The target, an autotransporter outer membrane beta-barrel domain-containing protein from Shewanella (possibly just one domain of it): MALLIPSITLSSGLELTNALAVVSDLNVSNNVSTSERLDVVSSPGDGDAVNEHYQIVTTSHGGKNASFMVSVFMNEQAFNDGKPPIEQLKEGRSTKVFSVNLLADEYKELEARTAAYSHLVKQTGFIDSVSIETLSV

The starting nanobody, numbered sequentially along the chain: QVQLQESGGGLVQAGGSLRLSCAASGSTISTYYNTWYRQAPGKQREWVATMFKSGSTHYASSVEGRFTLSRDNAKNTVYLQMNSLKPEDTAVYYCNLNHLPLEYWGQGTQVTVSS

Modelled complex:
């Protein structure tokens, strides 16, 4: 999977047409902890009586995130020929790291790589891009 | 439910032409990116061409100048005009609609180019 980008300007000032952007260095961090406890729940009974019963209460805390970088290839041919990427996208002097909350409603039913691309197409500079299948995964 | 039906495949001699059609139901094709893929026997599926929502078209280097995408919104159909066909173009051609995370595939249509 990759994004086909009709036009992109790299940090070097190089302009590309029909470039491929590939999600690289995808890392999933899952720090969700789940706790269960037995709680007593009261409910009204007949007359003044109270019914008590136990239930398991589950609480979750922490986050689940994907972080990734984006490698830009000259075009589809260069990618399929195994040429190296021209550049990883930068923010200033550093490689740009993208992050997505995998617990968000729009992403929680998606595989992490699909969520990454779904997030990326919404970012500035990628709005006019489309996911395509490539000869490489 | 979105469904895609490809048609127009068949047997053609090298140098000939075919027009593939992808008719969509259950959705409006202009709200998606419209892509064609192909898969030859024993090979991985490869990207052929994409039409953007704007109508702009982009092609794999192997087919550029020979293949042309078009769209008829009234018929909710995308077309792939294939000219100057070569034996290497022999494959099952698949229509795809994409607007991540949504993606839909057709069943494919066979194109066979004889030498």
């Amino acid at each position: 999977m990759a994004l086909l980008i009709p036009s992109i300007t790299l940090s070097s000032g190089l302009e590309l047409t029909n470039a491929l952007a590939v999600v690289s260095d995808l890392n999933v961090s899952n720090n969700v902890s789940t706790s269960e406890r037995l709680d007593v729940v009261s409910s009204p009974g007949d007359g003044d009586a109270v019914n008590e019963h136990y239930q398991i209460v589950t609480t979750s805390h922490g986050g689940k995130n994907a972080s990734f970088m984006v490698s830009v290839f000259m075009n589809e041919q260069a990618f399929n020929d195994g040429k190296p990427p021209i550049e990883q996208l930068k923010e200033g002097r550093s490689t740009k790291v993208f992050s997505v909350n995998l617990l968000a409603d729009e992403y929680k039913e998606l595989e992490a790589r699909t969520a990454a691309y779904s997030h990326l197409v919404k970012q500035t500079g990628f709005i006019d891009s489309v996911s395509i299948e490539t000869l490489s995964v | 439910q979105v469904q895609l039906q490809e048609s127009g495949g068949g047997l053609v001699q090298a140098g000939g032409s075919l027009r593939l059609s992808c008719a969509a139901s259950g959705s409006t094709i202009s709200t998606y990116y419209n892509t064609w893929y192909r898969q030859a026997p024993g090979k991985q599926r490869e990207w052929v061409a994409t039409m953007f929502k704007s109508g702009s078209t982009h092609y794999a280097s192997s087919v550029e100048g020979r293949f042309t995408l078009s769209r008829d919104n009234a018929k909710n159909t995308v077309y792939l005009q294939m000219n100057s066909l070569k034996p290497e173009d022999t494959a099952v051609y698949y229509c795809n609609l994409n607007h991540l995370p949504l993606e839909y595939w057709g069943q494919g249509t066979q194109v066979t180019v004889s030498s």

The site combined strand residues of the target (L4, V130, S131, I132) with loops (P6, N18, D128, S129, E133) and helices (E76, Q77, S118). The nanobody met it with all three CDRs and with framework residues, including Y37, R45 and W47. Every structure here was modelled, and every verdict on binding is a prediction drawn from those models, not a measurement. Each variant was built on the incumbent, the best design so far, and compared with it.

The first variant combined F52N and L100F. In CDR2, F52 had rested against target L4, P6 and D128 to V130; in CDR3, L100 had touched Y117, S118 and S131. The pair was expected to hurt badly. No reliable pose emerged, so lost hydrophobic contact at 52 and crowding at 100 were only possible explanations.

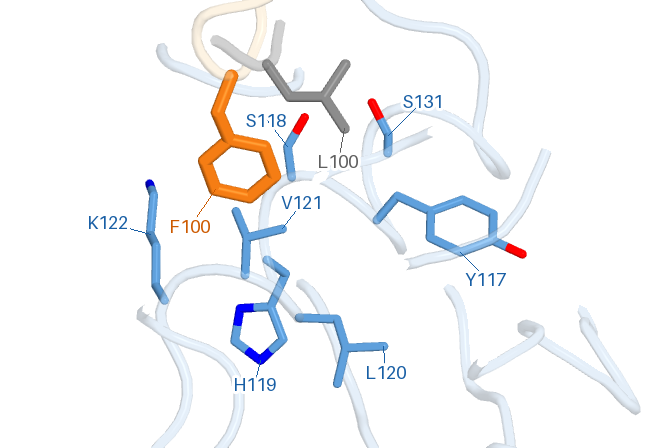
L100F laid onto the earlier pose near target Y117, S118 and S131, with the old side chain gray, the new one orange and target residues blue. Only one of the repeated predictions is pictured each time, with dashes for its possible hydrogen bonds; the text follows the consensus of the predictions, so the two can differ.

Next came H58F with E103L. Binder H58, in CDR2, had packed against target L4, P6 and N18 and hydrogen-bonded to N18, while E103 had no lasting contact. These mutations were expected to hurt, and the model could not place the binder with confidence. Phenylalanine cannot make that hydrogen bond, but either change could have been responsible.

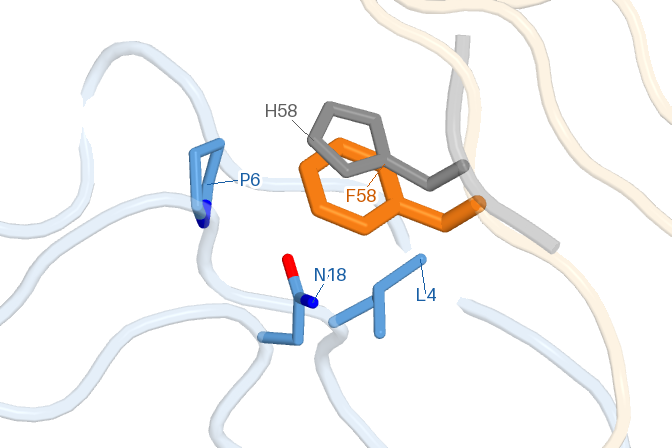
H58F beside target L4, P6 and N18.

H58Y then replaced the same histidine on its own. It was expected to make little difference, and the starting design stayed. Tyrosine kept the packing on target L4, P6 and N18 without the hydrogen bond, suggesting that this bond was dispensable here.

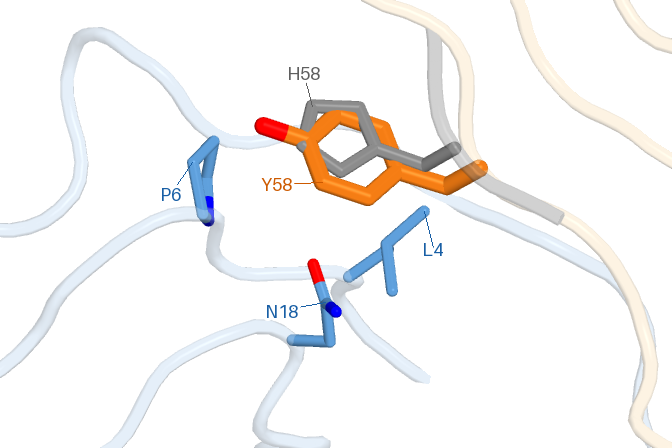
H58Y with target L4, P6 and N18.

H58V was paired with N98L, in CDR3, where the asparagine had hydrogen-bonded to target S131. The expected effect was a large loss. The pose was uncertain; exchanging two polar partners for aliphatic side chains, one too short to replace a ring, may have cost too much.

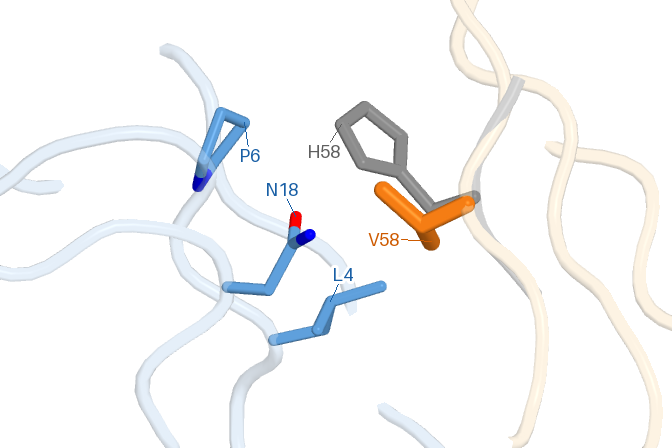
H58V overlaid on the earlier pose, near target L4, P6 and N18.

S54K altered a CDR2 serine that made no regular contact with the target. It was expected neither to help nor to hurt, and was not kept. The lysine found no steady partner either.

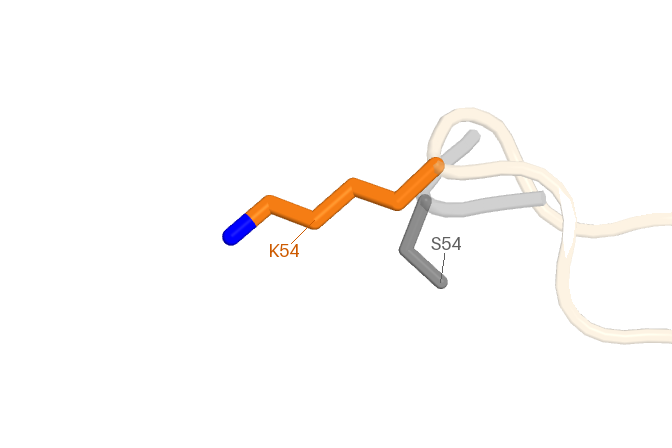
S54K, with no target residue close enough to be drawn.

S54K returned alongside Y33H. In CDR1, Y33 had packed on target V130 and hydrogen-bonded to the backbone of S129. Together they were expected to help, and this variant became the incumbent. H33 preserved both interactions, and K54 now formed a salt bridge with target D128. Binder T50 reached L4, N98 reached V130 and L100 reached V121, while F52 left D128 and S129 and E46 left L135. Since lysine alone had changed little, the smaller ring at 33 may have let the binder settle within reach of D128, though Y33H was never tried alone.

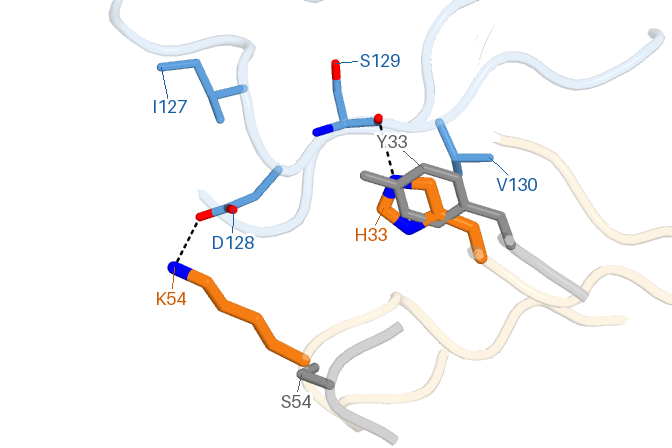
Y33H and S54K by target D128, S129 and V130.

On this background, H58Y was tried again, replacing a histidine that touched target L4 and N18 and hydrogen-bonded to N18. This time it was expected to help, and it was carried forward. Tyrosine kept the packing but lost the bond, so the contacts did not explain the gain. Evidently a mutation's predicted value could depend on the rest of the binder.

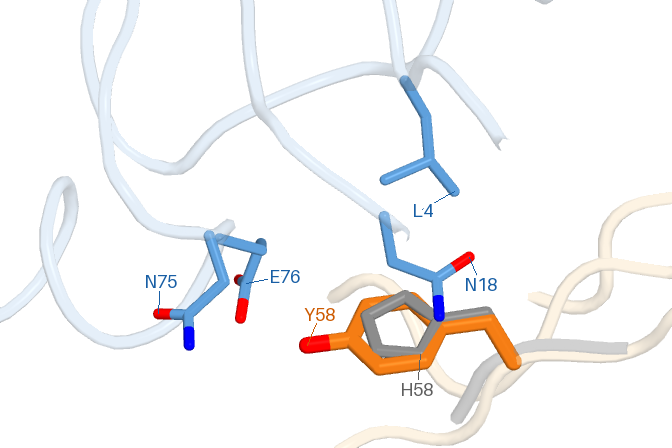
H58Y among target L4, N18, N75 and E76.

The following variant carried T35L and L100S. Binder T35, in CDR1, had only grazed target I132, whereas L100 had lain against M1, Y117, S118, V121 and S131. The combination was expected to help, and both mutations joined the incumbent. L35 packed on V130, and S100 traded broad packing for a hydrogen bond to S118. Elsewhere, H33 gained contact with D128, the backbone of T57 bonded to N18, Y37 shifted from E133 to I132, and N98 lost its bond to S131. Better hydrophobic filling at 35 and less bulk at 100 may have reseated the binder, but their contributions could not be separated.

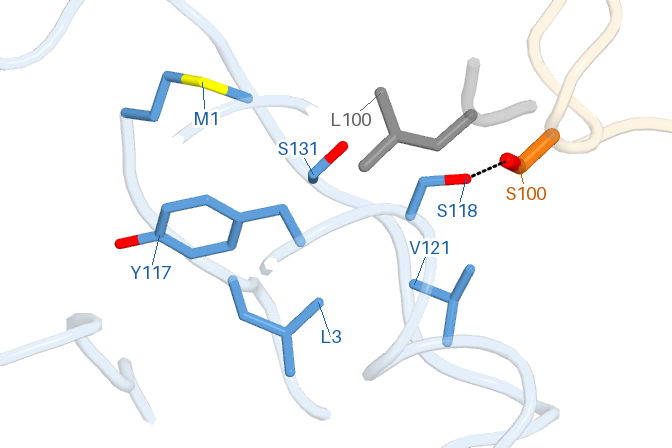
L100S near target Y117, S118, V121 and S131.

T50F enlarged a CDR2 threonine that sat against target L4. It was expected to hurt severely. No dependable pose was found, plausibly because a phenyl ring did not fit where threonine already reached the target.

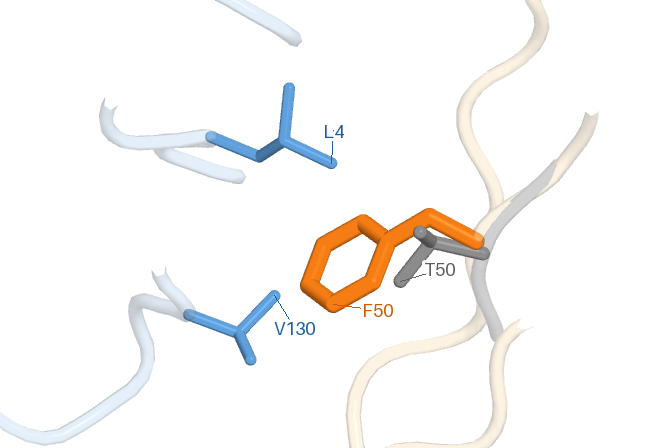
T50F superimposed on the earlier pose, with target L4 and V130.

T50D and F52W changed that threonine and the nearby phenylalanine, which covered target L4, P6 and V130. Binding was expected to suffer greatly, and the binder's placement was unresolved. A charge beside leucine and a larger ring at 52 could each have disrupted this nonpolar patch.

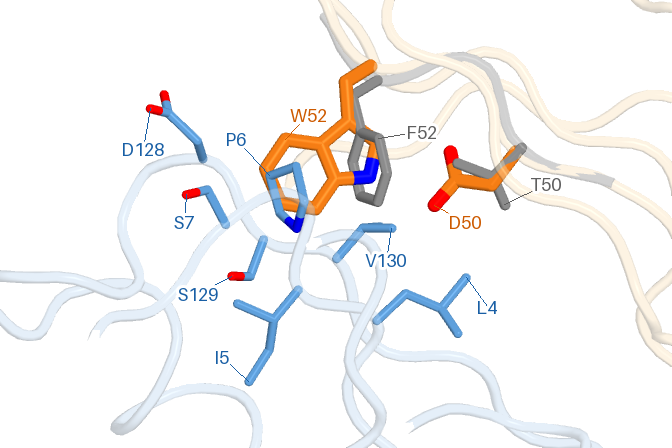
F52W and T50D laid onto the earlier pose, facing target L4, P6 and V130.

Another variant joined H33N to T50Y. Binder H33 had touched target D128 and V130 and bonded to the S129 backbone, while T50 had touched L4. This pair was expected to do substantial harm. It gave no trustworthy pose, which fitted the idea that position 50 lacked room for a ring, although losing the histidine might also have mattered.

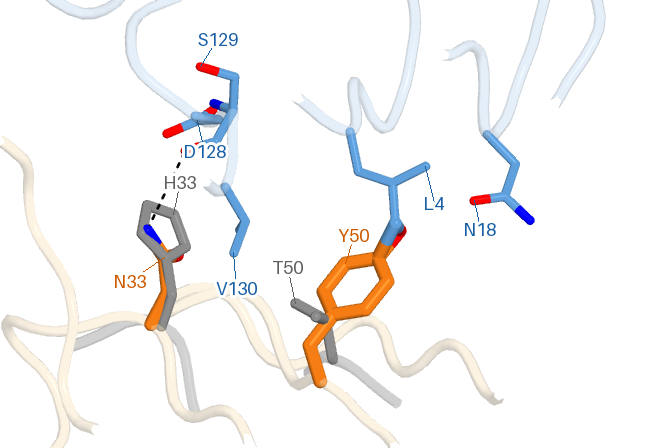
H33N and T50Y with target L4, D128, S129 and V130.

L35F and N98P both replaced binder residues that packed on target V130. A steep drop in binding was expected, and the model settled on no convincing arrangement. Phenylalanine may have overfilled the space, or proline, which restricts the backbone and lacks an amide hydrogen, may have distorted the base of CDR3.

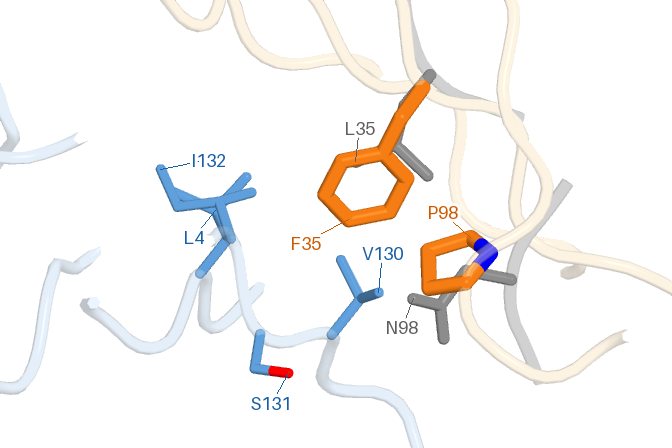
L35F and N98P overlaid on the earlier pose, near target V130, S131 and I132.

K54N was then combined with Y58L. Binder K54 had held the salt bridge to target D128. In this incumbent, Y58 packed on L4, N18, A19 and E76 and hydrogen-bonded to the backbones of N18 and E76. The mutations were expected to hurt considerably. N54 had no stable contact, L58 retained only L4 and N18, and the contacts from Y37 to I132 and from T57 to N18 disappeared. Losing polar anchors on both sides of the hydrophobic patch was the likely cause.

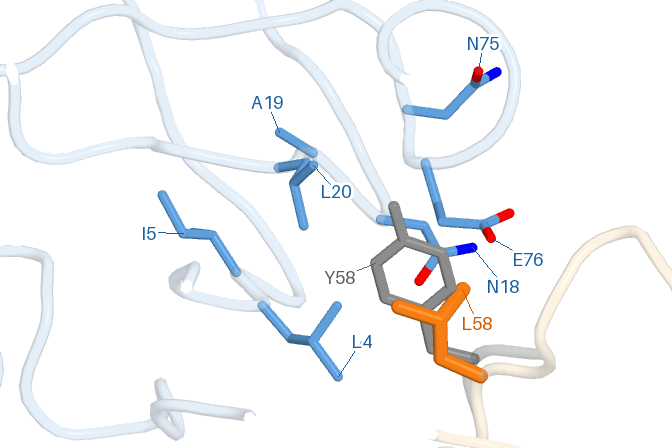
Y58L beside target L4, N18, A19 and E76.

F52S, a single mutation, replaced the ring lying over target L4, P6 and V130. It was expected to hurt a great deal. The pose was no longer reliable, probably because a small polar serine could not cover those nonpolar side chains.

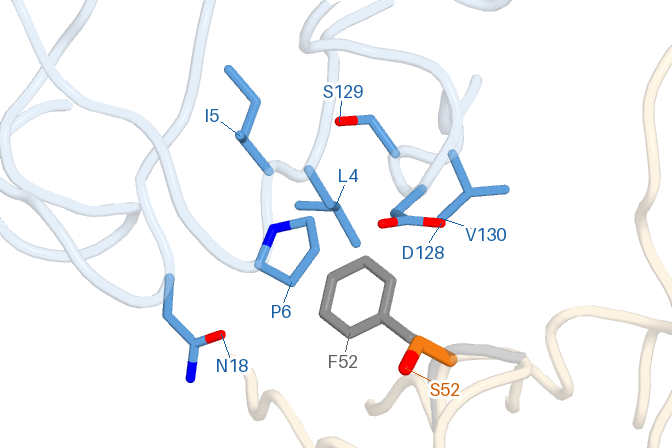
F52S placed on the earlier pose, near target L4, P6 and V130.

F52Y with Y58F added a hydroxyl to the ring on target L4, P6 and V130 and took one from the ring that bonded to N18 and E76. The swap was expected to hurt heavily. Y52 kept its packing and gained a hydrogen bond to N18, but F58 lost its backbone bonds and its contact with A19 and E76. Binder H33 left D128, T57 released N18, and Y37 slid back from I132 to E133. The hydroxyl at 58 may have steadied the pose, though the one added at 52 could also have disturbed it.

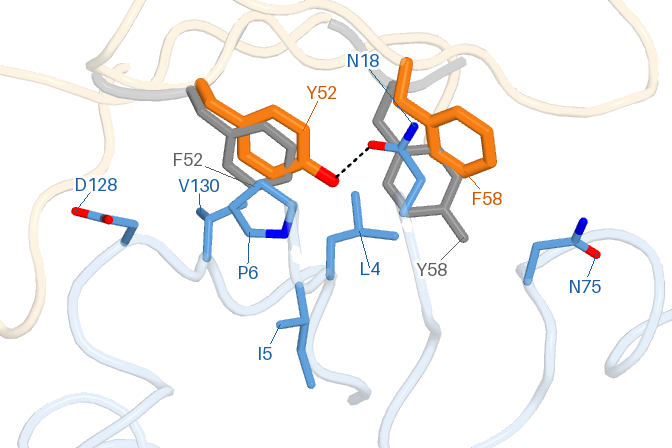
F52Y and Y58F with target L4, P6, N18 and V130.

L35T restored the original threonine in place of the leucine on target V130, and T57I changed the CDR2 residue whose backbone bonded to N18. Major harm was expected from the two, and no firm pose resulted. Lost packing on V130 was a reasonable suspect, but the isoleucine might equally have unsettled CDR2.

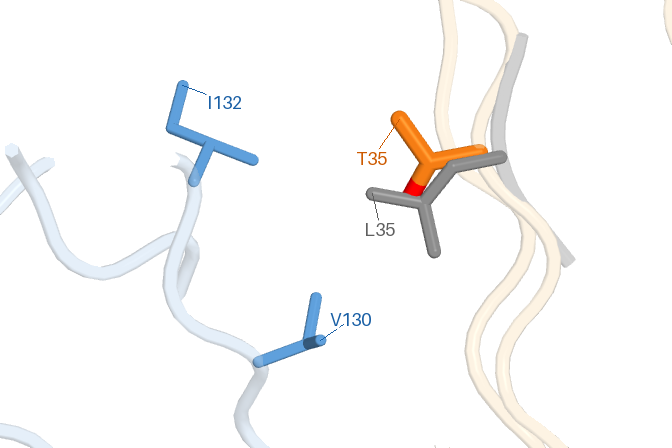
L35T laid onto the earlier pose, near target V130 and I132.

F52N was now tested alone, again at the contact with target L4, P6 and V130. It was expected to weaken binding sharply, and the binder could not be placed reliably. As with serine, a small polar side chain seemed a poor substitute for the phenyl ring.

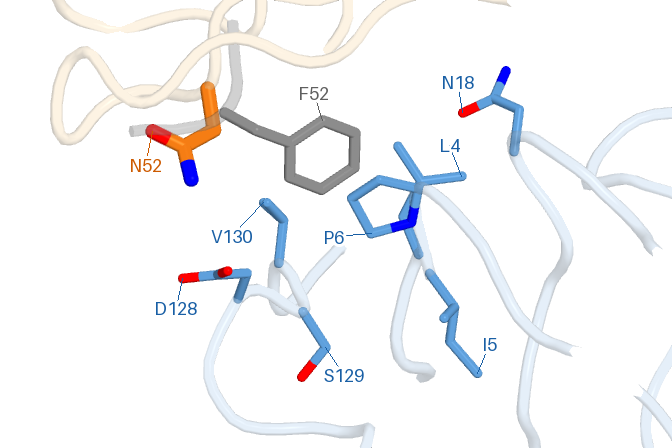
F52N facing target L4, P6 and V130.

T57S and Y58L altered the neighbouring binder residues that bonded to target N18 and, in the case of Y58, also reached L4, A19 and E76. They were expected to hurt. S57 lost steady contact, L58 kept only L4 and N18, H33 left D128, and Y37 returned to E133. The loss was smaller than when Y58L accompanied K54N, consistent with a useful role for the lysine, although the comparison did not isolate it.

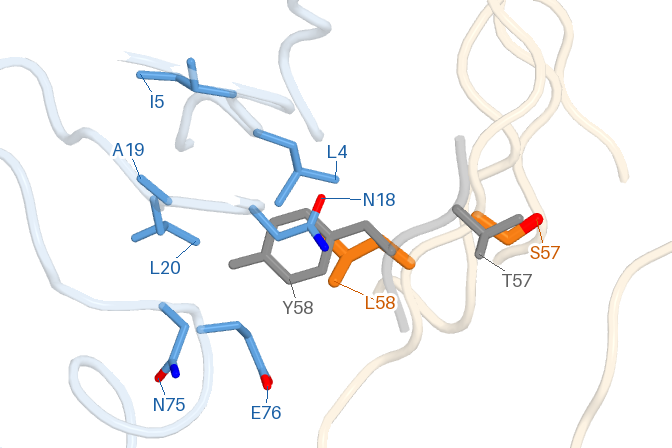
Y58L and T57S by target L4, N18, A19 and E76.

The best design overall carried Y33H, T35L, S54K, H58Y and L100S. It had a confidently modelled interface and was predicted to bind far better than the start.

Its sequence: QVQLQESGGGLVQAGGSLRLSCAASGSTISTYHNLWYRQAPGKQREWVATMFKKGSTYYASSVEGRFTLSRDNAKNTVYLQMNSLKPEDTAVYYCNLNHSPLEYWGQGTQVTVSS

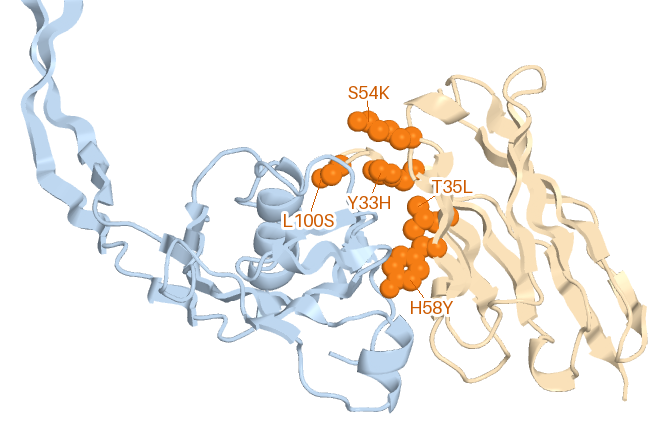
The final complex, with the target pale blue, the binder pale orange and side chains that differ from the start as orange spheres.

For this target, the predictions favored a closely fitted hydrophobic centre over L4, P6, V130 and I132. On the binder, that meant phenylalanine at 52, a compact threonine at 50 and leucine at 35, supported by framework Y37 and W47. Around it they favored polar anchors: histidine at 33 for the S129 backbone, lysine at 54 for D128, the backbone of T57 for N18, tyrosine at 58 for the N18 and E76 backbones, and serine at 100 for S118. Several of these preferences rested on paired mutations, and those at 54 and 58 appeared only after other changes.

The clearest things to avoid were a small polar residue at 52 and an aromatic ring at 50. With less certainty, the predictions also disfavored a charge at 50, a larger ring at 52, phenylalanine at 35 together with proline at 98, and replacing Y58 with a side chain unable to hydrogen-bond.